Scientist: An arginine on one of the target's strands stands out, held between a glutamate and a methionine of the starting antibody Fv. The target is an Asp23/Gls24 family envelope stress response protein from an unclassified Curtobacterium.

Target: MAHPDPRLRLALTEAAVRGLVRRAGDTMGGVVMGRCVLAGDLEQPGATVRIDVTAGLAYGEPAEPTAERLRRTVTETVQRHTGLVVEAVDVRFDDVYLP

Starting antibody: VH: EVKLHQSGAELVNPGASVKISCKAPGYTFINVILEWVKQRPGHGLEWIGEIDVTNGKVNYNEKFKDKATFTADTSSNTAYMQLSSLTSDDSAVYYCAKTSRMYWGQGTTVTVSS VL: DIELTQSPSSMYASLGERVTITCKASQDIDDYLNWFQQKPGKSPKTLIYHANKLQDGVPSRFSGSGSGQDYSLIISSLEFEDMGIYYCLQTGGPLMTFGGGTKLELK

A model of the two together, with the target as the first chain:
């Protein structure tokens, strides 16, 4: 990656990354995304990030396979759109809803 | 139905501590995450923080980090909030709520005597 | 912190009237906005979650709309039991924050 404008790097925010995480989950289906907490220094080029999400699980969805799919989908989406390295995605289901 | 039960009203002296509880129904397949909220007349509502009763993980609003301490008893699905060094500013109704959809408890009134 | 600004702070409306209450966030919250009602001396009751989803047991005359920073609660036909204070709440940031409330009274 070429040396980006420092002001563009500073514009990458936790809010933007949280938006990507939630959009990835919403697009996947079978979940309603809840709170998203990020750990890491998002201002460093190539930084690592840990992602902690809560979500509601759709009734009838198998919990662990759905969590695995959500972790994968979030990781792929964040790395593709931001260039961050996703160290981990922790998923907790705290609700069950009827779709 | 999601029914949260909070402990009863407290009348306490300035400088003391108080511990209030919130019991959630037991589920074995999902995390039990409880939010704590403060409501004072004329000051609106403030989020104090949350605790995952399932694993003890906490997340505090920095404004309350020196005021509130969360603990939990996983076997009874009960969260506790201890408020320390009480002043009149701590007189409020305290709610717990479950999940991002916010199933609210009945509230616990804490009154710090003047 | 994400600030929520509700409008109006109070209002009067007639039975059967369409009521709209707005909530503006200081930044994009990606539809992570809830609406709840509180009657005097009672605990809050969630009406709408995730901007536009109806909570279990809430009458269908309640709906939510909006996106980004601008959200609305709509009561399609006001009923007597709808008196109370309405709040918005965002869960899009690391902190949960609340609007200042809208007091709804019958004319």
């Amino acid at each position: 990656m070429a040396h980006p404008d420092p002001r563009l790097r500073l514009a990458l925010t936790e809010a933007a990354v949280r938006g990507l995480v939630r959009r990835a989950g919403d697009t996947m289906g079978g979940v309603v995304m809840g709170r998203c907490v990020l750990a890491g220094d998002l201002e460093q080029p190539g930084a690592t990030v840990r992602i902690d999400v809560t979500a509601g699980l759709a009734y009838g969805e198998p919990a662990e396979p759905t969590a695995e799919r959500l972790r994968r989908t979030v990781t792929e989406t964040v790395q593709r759109h931001t260039g961050l390295v996703v160290e981990a995605v922790d998923v907790r289901f705290d609700d069950v809803y009827l779709p | 139905e999601v029914k949260l039960h909070q402990s009863g009203a407290e009348l306490v002296n300035p400088g003391a501590s108080v511990k209030i509880s919130c019991k959630a129904p037991g589920y074995t397949f999902i995390n039990v995450i409880l939010e704590w909220v403060k409501q004072r007349p004329g000051h609106g509502l403030e989020w104090i923080g949350e605790i995952d009763v399932t694993n003890g993980k906490v997340n505090y609003n920095e404004k309350f980090k020196d005021k509130a301490t969360f603990t939990a008893d996983t076997s009874s699905n009960t969260a506790y909030m201890q408020l320390s060094s009480l002043t009149s500013d701590d007189s409020a109704v305290y709610y717990c709520a479950k999940t991002s959809r916010m199933y609210w408890g009945q509230g616990t009134t804490v009154t710090v005597s003047s | 912190d994400i600030e929520l600004t509700q409008s109006p702070s109070s209002m009067y409306a007639s039975l059967g009237e369409r009521v709209t209450i707005t909530c503006k966030a200081s930044q994009d919250i990606d539809d992570y906005l809830n609406w709840f009602q509180q009657k005097p001396g009672k605990s809050p009751k969630t009406l709408i979650y995730h901007a536009n989803k109806l909570q279990d047991g809430v009458p269908s005359r309640f709906s939510g709309s909006g996106s980004g920073q601008d959200y609305s609660l709509i009561i399609s036909s006001l009923e007597f039991e709808d008196m109370g204070i309405y709040y918005c709440l965002q869960t899009g940031g690391p902190l949960m924050t609340f609007g200042g409330g809208t007091k709804l009274e019958l004319k």

Colleague: That is target Arg35, numbering sequentially along each chain. The structures here are models, so every effect on binding is predicted rather than measured.

Scientist: The first round makes light Y32T and M96F. Tyr32 lies against target Arg22, Met33 and Gly34, and Met96 against Arg35. What happens?

Colleague: Computed binding goes up, and both changes stay. Thr32 only grazes the target, Phe96 rests on Arg35, and light Gly92 gains a backbone hydrogen bond with target Cys36. A smaller residue 32 may let the light chain settle closer, though neither change is tested alone.

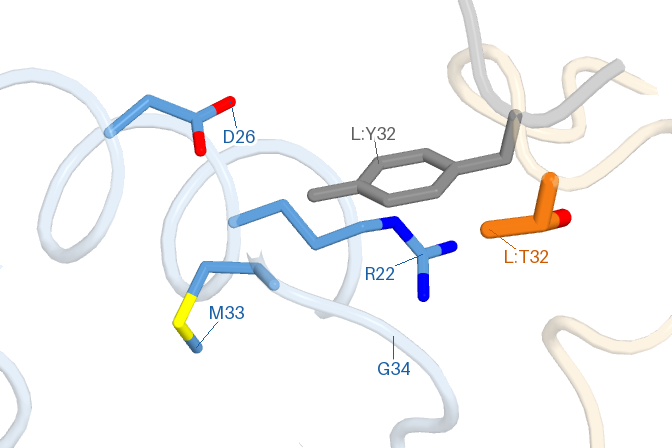
Light Y32T near target Arg22, Met33 and Gly34, with the old side chain gray, the new one orange and target residues blue. Throughout, dashed lines are the polar contacts of just the one model drawn; the text goes by what most predictions agree on, which may be fewer bonds.

Scientist: What about heavy I30S and E50P? Ile30 covers target Phe93, Asp94 and Asp95, while Glu50 forms a salt bridge with Arg35.

Colleague: Predicted affinity decreases sharply, and no reliable pose emerges. Serine offers less packing surface, and proline cannot pair with a charge, so either could be responsible.

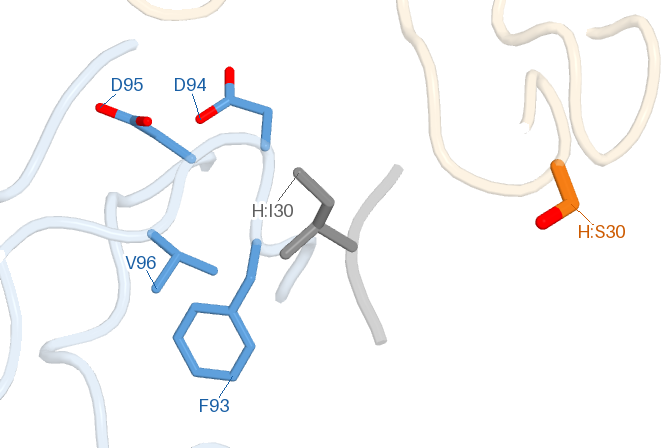
Heavy I30S, laid onto the earlier pose, beside target Phe93 through Val96.

Scientist: Next come heavy K98S and light F96L. Lys98 hydrogen-bonds to the backbone of target Asp94, and Phe96 meets Arg35.

Colleague: Computed binding goes far down, leaving the placement uncertain. Serine is probably too short for that bond, and leucine lacks a flat face for arginine.

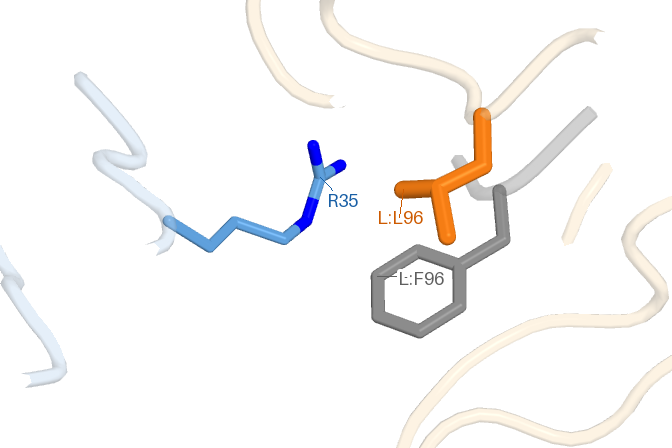
Light F96L beside target Arg35.

Scientist: And heavy I30A with light G92S? Ile30 sits on target Phe93 through Asp95; Gly92 bonds through its backbone to Arg22 and Cys36.

Colleague: There is a large decrease in predicted affinity. Ser92 keeps those bonds and adds one to Arg22, but Ala30 hardly reaches Phe93, and light Asp30 loses its salt bridge to Arg22. The extra bond seemingly cannot cover those losses.

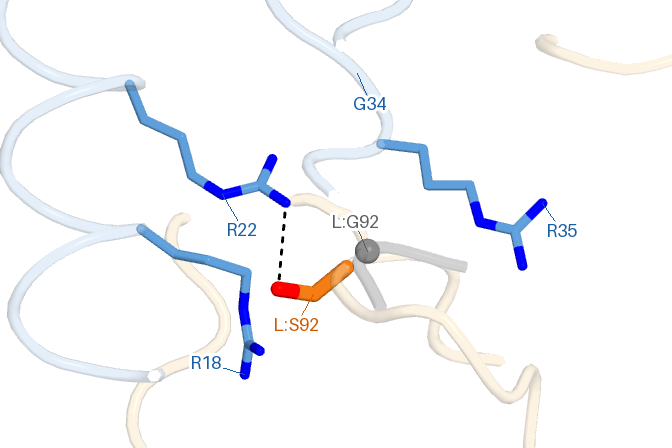
Light G92S among target Arg18, Arg22, Gly34 and Arg35.

Scientist: Take heavy N31L and light F96R. Asn31 leans on target Arg92 and shares a backbone hydrogen bond with Phe93; Phe96 lies on Arg35.

Colleague: Computed binding goes down steeply, with no dependable model of the complex. Arg96 would put positive charge beside Arg35, and leucine may suit the polar surroundings of Arg92 poorly.

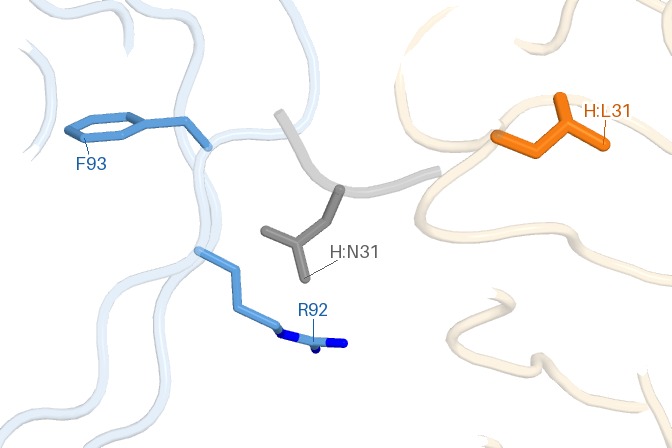
Heavy N31L, superimposed on the earlier pose, near target Arg92 and Phe93.

Scientist: How about heavy N55D and light P94R? Asn55 just brushes target Arg92. Pro94 touches Val37 and bonds through its backbone to Arg35.

Colleague: Predicted affinity increases, making this the best design so far. Asp55 forms a salt bridge with Arg92, while Arg94 keeps proline's contacts. The new charge pair is a plausible cause, though the changes come together.

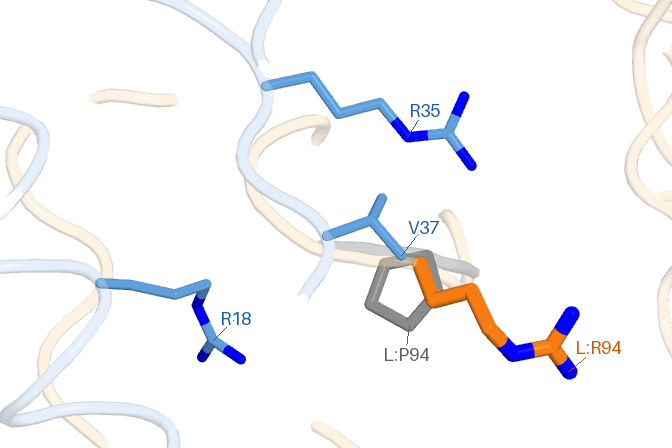
Light P94R with target Arg18, Arg35 and Val37.

Scientist: Now light H50W and G93F. His50 contacts target Val32, and the Gly93 backbone bonds to Arg35.

Colleague: Down goes computed binding, by a wide margin. Trp50 lies on Arg22 and Gly34 instead, Phe93 loses the backbone bond, and heavy Asp55 parts from Arg92. The added bulk may displace the whole antibody.

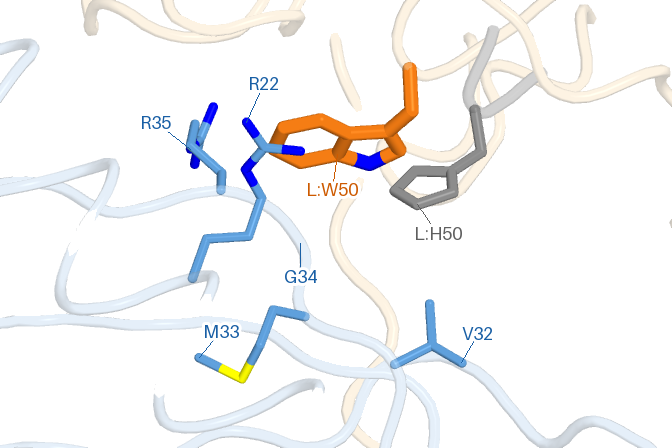
Light H50W near target Arg22 and Val32 through Arg35.

Scientist: What of heavy S100N and R101Y? Ser100 touches target Asp94 and Asp95, bonding to the former's backbone. Arg101 pairs with Asp95 and bonds to the Val96 backbone.

Colleague: Predicted affinity decreases greatly, and the pose is unresolved. Removing a positive charge from this acidic patch is a likely cost.

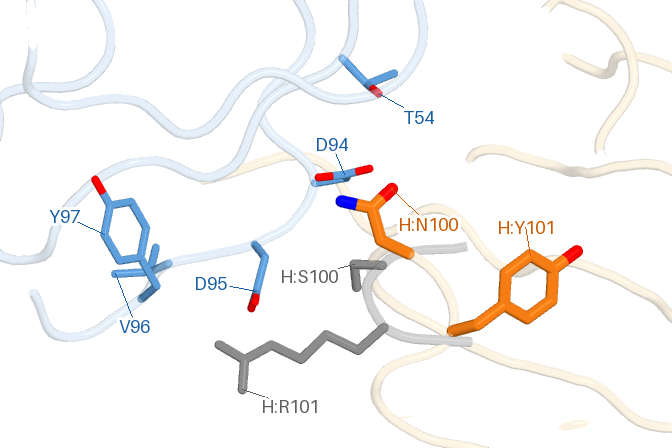
Heavy S100N and R101Y near target Thr54 and Asp94 through Tyr97.

Scientist: Heavy N31L returns, with heavy D55S. Both old residues engage target Arg92, Asn31 by packing and Asp55 by charge.

Colleague: Computed binding again goes far down, without a trustworthy pose. Serine cannot keep the salt bridge, so Arg92 is probably less well held.

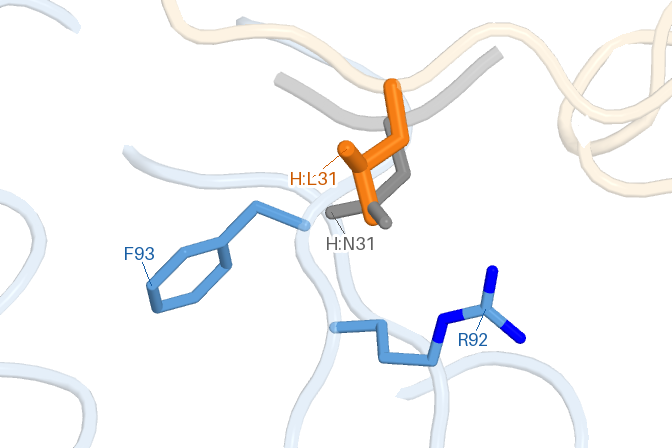
Heavy N31L beside target Arg92 and Phe93.

Scientist: Suppose light G92F joins light F96W. Gly92 makes backbone bonds to target Arg22 and Cys36, and Phe96 supports Arg35.

Colleague: The decrease in predicted affinity is large. Trp96 still meets Arg35, but Phe92 rests on Arg18 and loses both bonds. This light loop may need small residues to approach the strand.

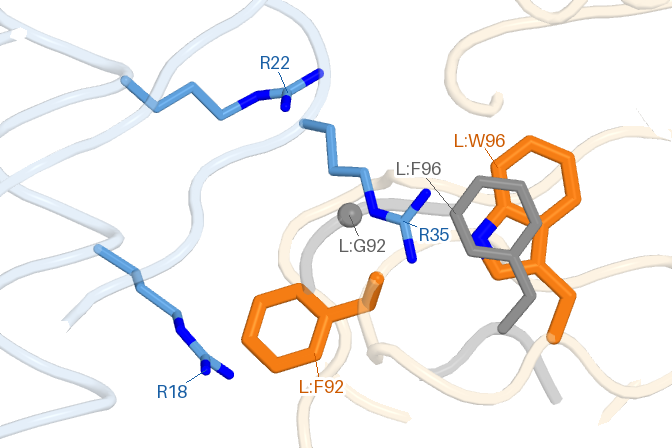
Light G92F and F96W with target Arg18, Arg22 and Arg35.

Scientist: Then heavy D55T and light G93Q? Asp55 pairs with target Arg92, and Gly93 bonds to Arg35.

Colleague: Computed binding goes down heavily. Thr55 has no lasting contact, and Gln93 merely skims Arg18. Like phenylalanine, glutamine here loses the backbone bond, suggesting little room for a side chain.

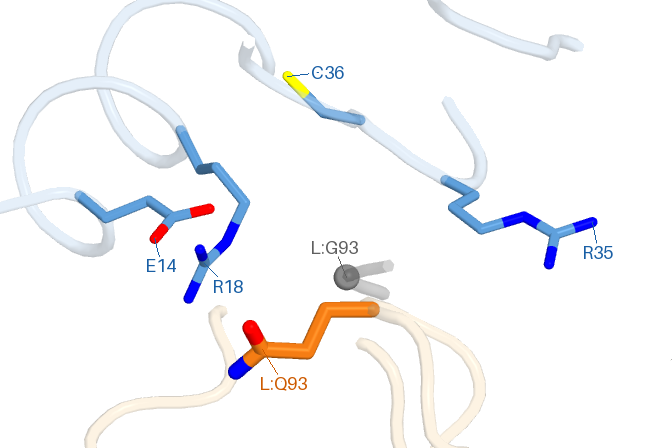
Light G93Q near target Glu14, Arg18, Arg35 and Cys36.

Scientist: Consider heavy N59Y and S100R. Asn59 scarcely reaches target Arg35, while Ser100 lies against Asp94 and Asp95.

Colleague: Computed binding goes up, and both are carried forward. Tyr59 spans Arg35 and Val37 and hydrogen-bonds to target Asp52. Arg100 contacts Ala55, Asp94 and Asp95, with a salt bridge to Asp94. Greater reach and matching charge probably help.

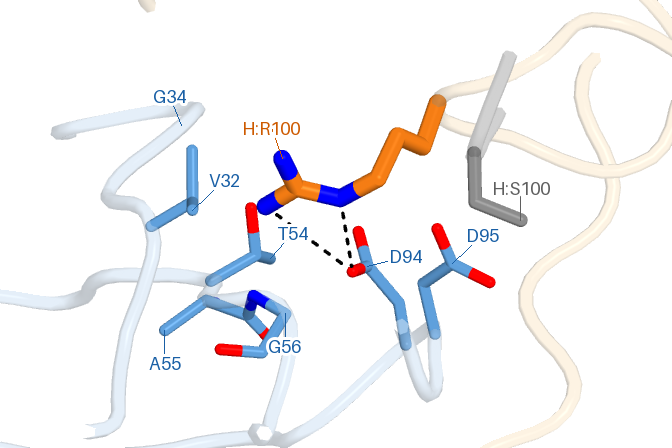
Heavy S100R with target Ala55, Asp94 and Asp95.

Scientist: What follows from heavy N31D and R101P? Asn31 contacts target Arg92 and Phe93, and Arg101 pairs with Asp95.

Colleague: Predicted affinity decreases markedly from the best design so far. Asp31 keeps its contacts and adds a salt bridge to Arg92, but Pro101 is almost clear of Asp95. Losing that pair, perhaps with a distorted loop, seems to outweigh the gain.

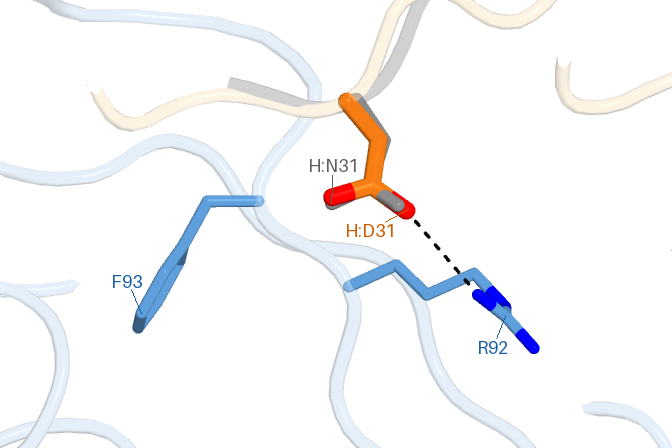
Heavy N31D beside target Arg92 and Phe93.

Scientist: Here heavy N31L comes with heavy R100G. Asn31 has its backbone bond to target Phe93, and Arg100 its salt bridge to Asp94.

Colleague: Computed binding goes down a long way. Leu31 still touches Arg92 but loses the backbone bond, and Gly100 makes only faint contact. Heavy Asp55 and Lys57 lose their salt bridges too, suggesting a wider shift.

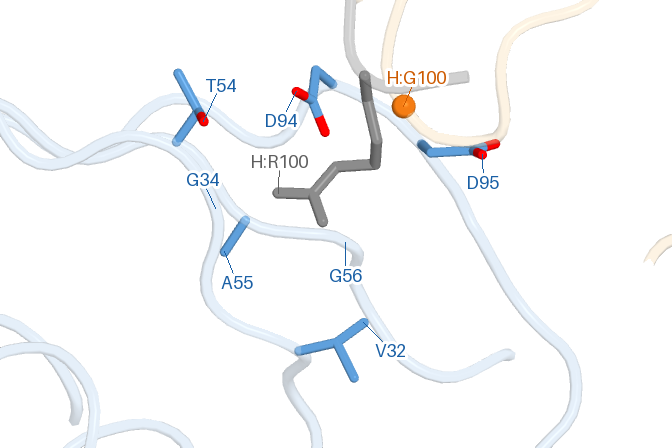
Heavy R100G near target Ala55, Asp94 and Asp95.

Scientist: And heavy E50D with light T91E? Glu50 pairs with target Arg35, which Thr91 only grazes.

Colleague: Predicted affinity decreases substantially. Asp50 keeps the salt bridge, Glu91 forms none, and light Arg94 leaves target Val37. These contacts don't explain so large a drop.

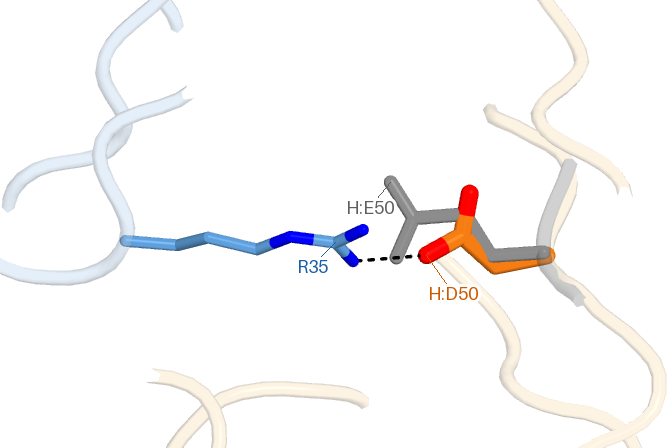
Heavy E50D beside target Arg35.

Scientist: Next are heavy R100T and light I29L. Arg100 lies across target Ala55, Asp94 and Asp95; Ile29 brushes Arg22.

Colleague: This sends computed binding far down. Thr100 touches Gly34 and Ala55 and hydrogen-bonds to Asp94, while Leu29 has no stable contact. Heavy Asp55 and Lys57 again lose their salt bridges, so Arg100 may help position the heavy chain.

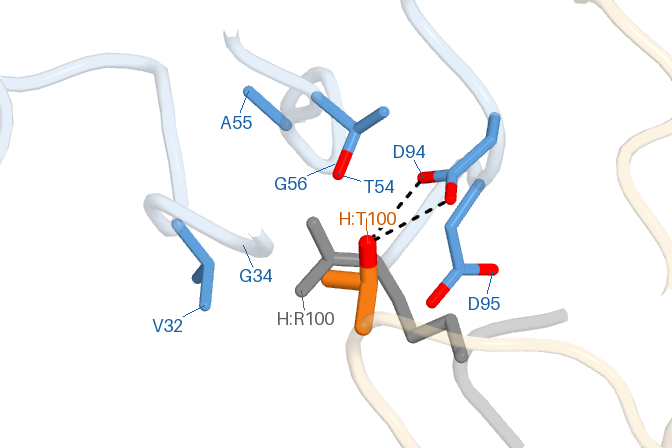
Heavy R100T with target Gly34, Ala55 and Asp94.

Scientist: What about heavy R100I and light R94A? Arg100 pairs with target Asp94, and Arg94 touches Val37 and bonds to Arg35.

Colleague: Predicted affinity decreases, though less severely. Ile100 lies along Thr54, Ala55, Gly56 and Asp95, while Ala94 keeps the backbone bond but loses Val37. Nonpolar packing may partly replace the missing salt bridge.

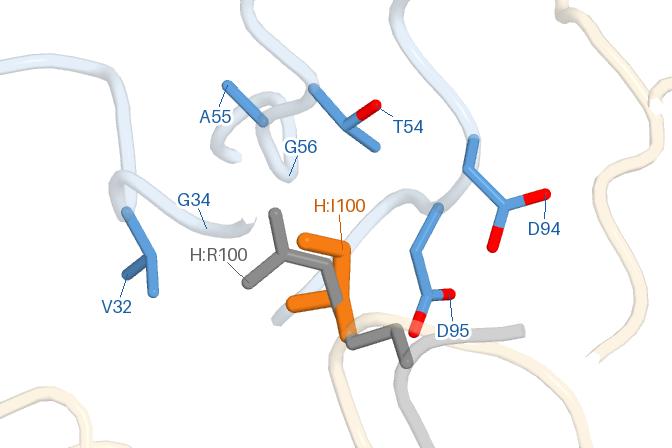
Heavy R100I with target Thr54, Ala55, Gly56 and Asp95.

Scientist: Which design comes out best overall?

Colleague: The one with heavy N55D, N59Y and S100R and light Y32T, P94R and M96F. Its predicted affinity increases greatly over the start, and its interface is modelled with confidence.

Final antibody: VH: EVKLHQSGAELVNPGASVKISCKAPGYTFINVILEWVKQRPGHGLEWIGEIDVTDGKVYYNEKFKDKATFTADTSSNTAYMQLSSLTSDDSAVYYCAKTRRMYWGQGTTVTVSS VL: DIELTQSPSSMYASLGERVTITCKASQDIDDTLNWFQQKPGKSPKTLIYHANKLQDGVPSRFSGSGSGQDYSLIISSLEFEDMGIYYCLQTGGRLFTFGGGTKLELK

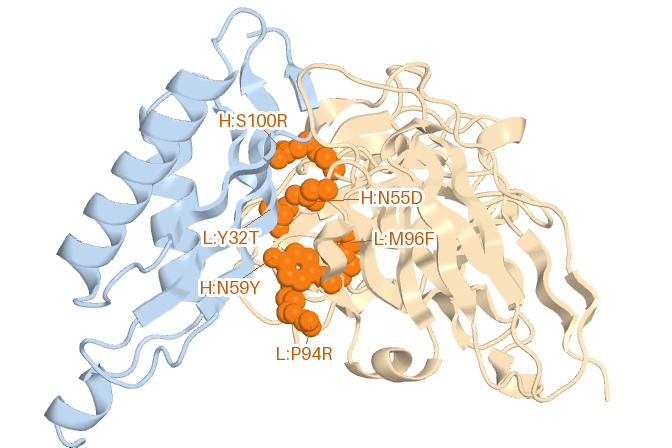
The final complex, with the target pale blue, the antibody pale orange and changed side chains as orange spheres.

Scientist: So what does this target want from a binder?

Colleague: The predictions favor matching its charges. Target Arg92 takes aspartates at heavy 52 and 55, while Asp94 and Asp95 take arginines at heavy 100 and 101, with Lys98 bonding to the backbone. Target Arg35 suits heavy Glu50 plus the rings of heavy Tyr59 and light Phe96. Target Asp52 takes heavy Lys57, and Arg22 takes light Asp30.

They also favor heavy Ile30 and Asn31 along target Phe93, a small residue at light 32, and glycines at light 92 and 93 for close backbone contact. They disfavor bulk at those glycines, positive charge at light 96 and giving up existing salt bridges. Since the changes all come in pairs, each preference remains an inference.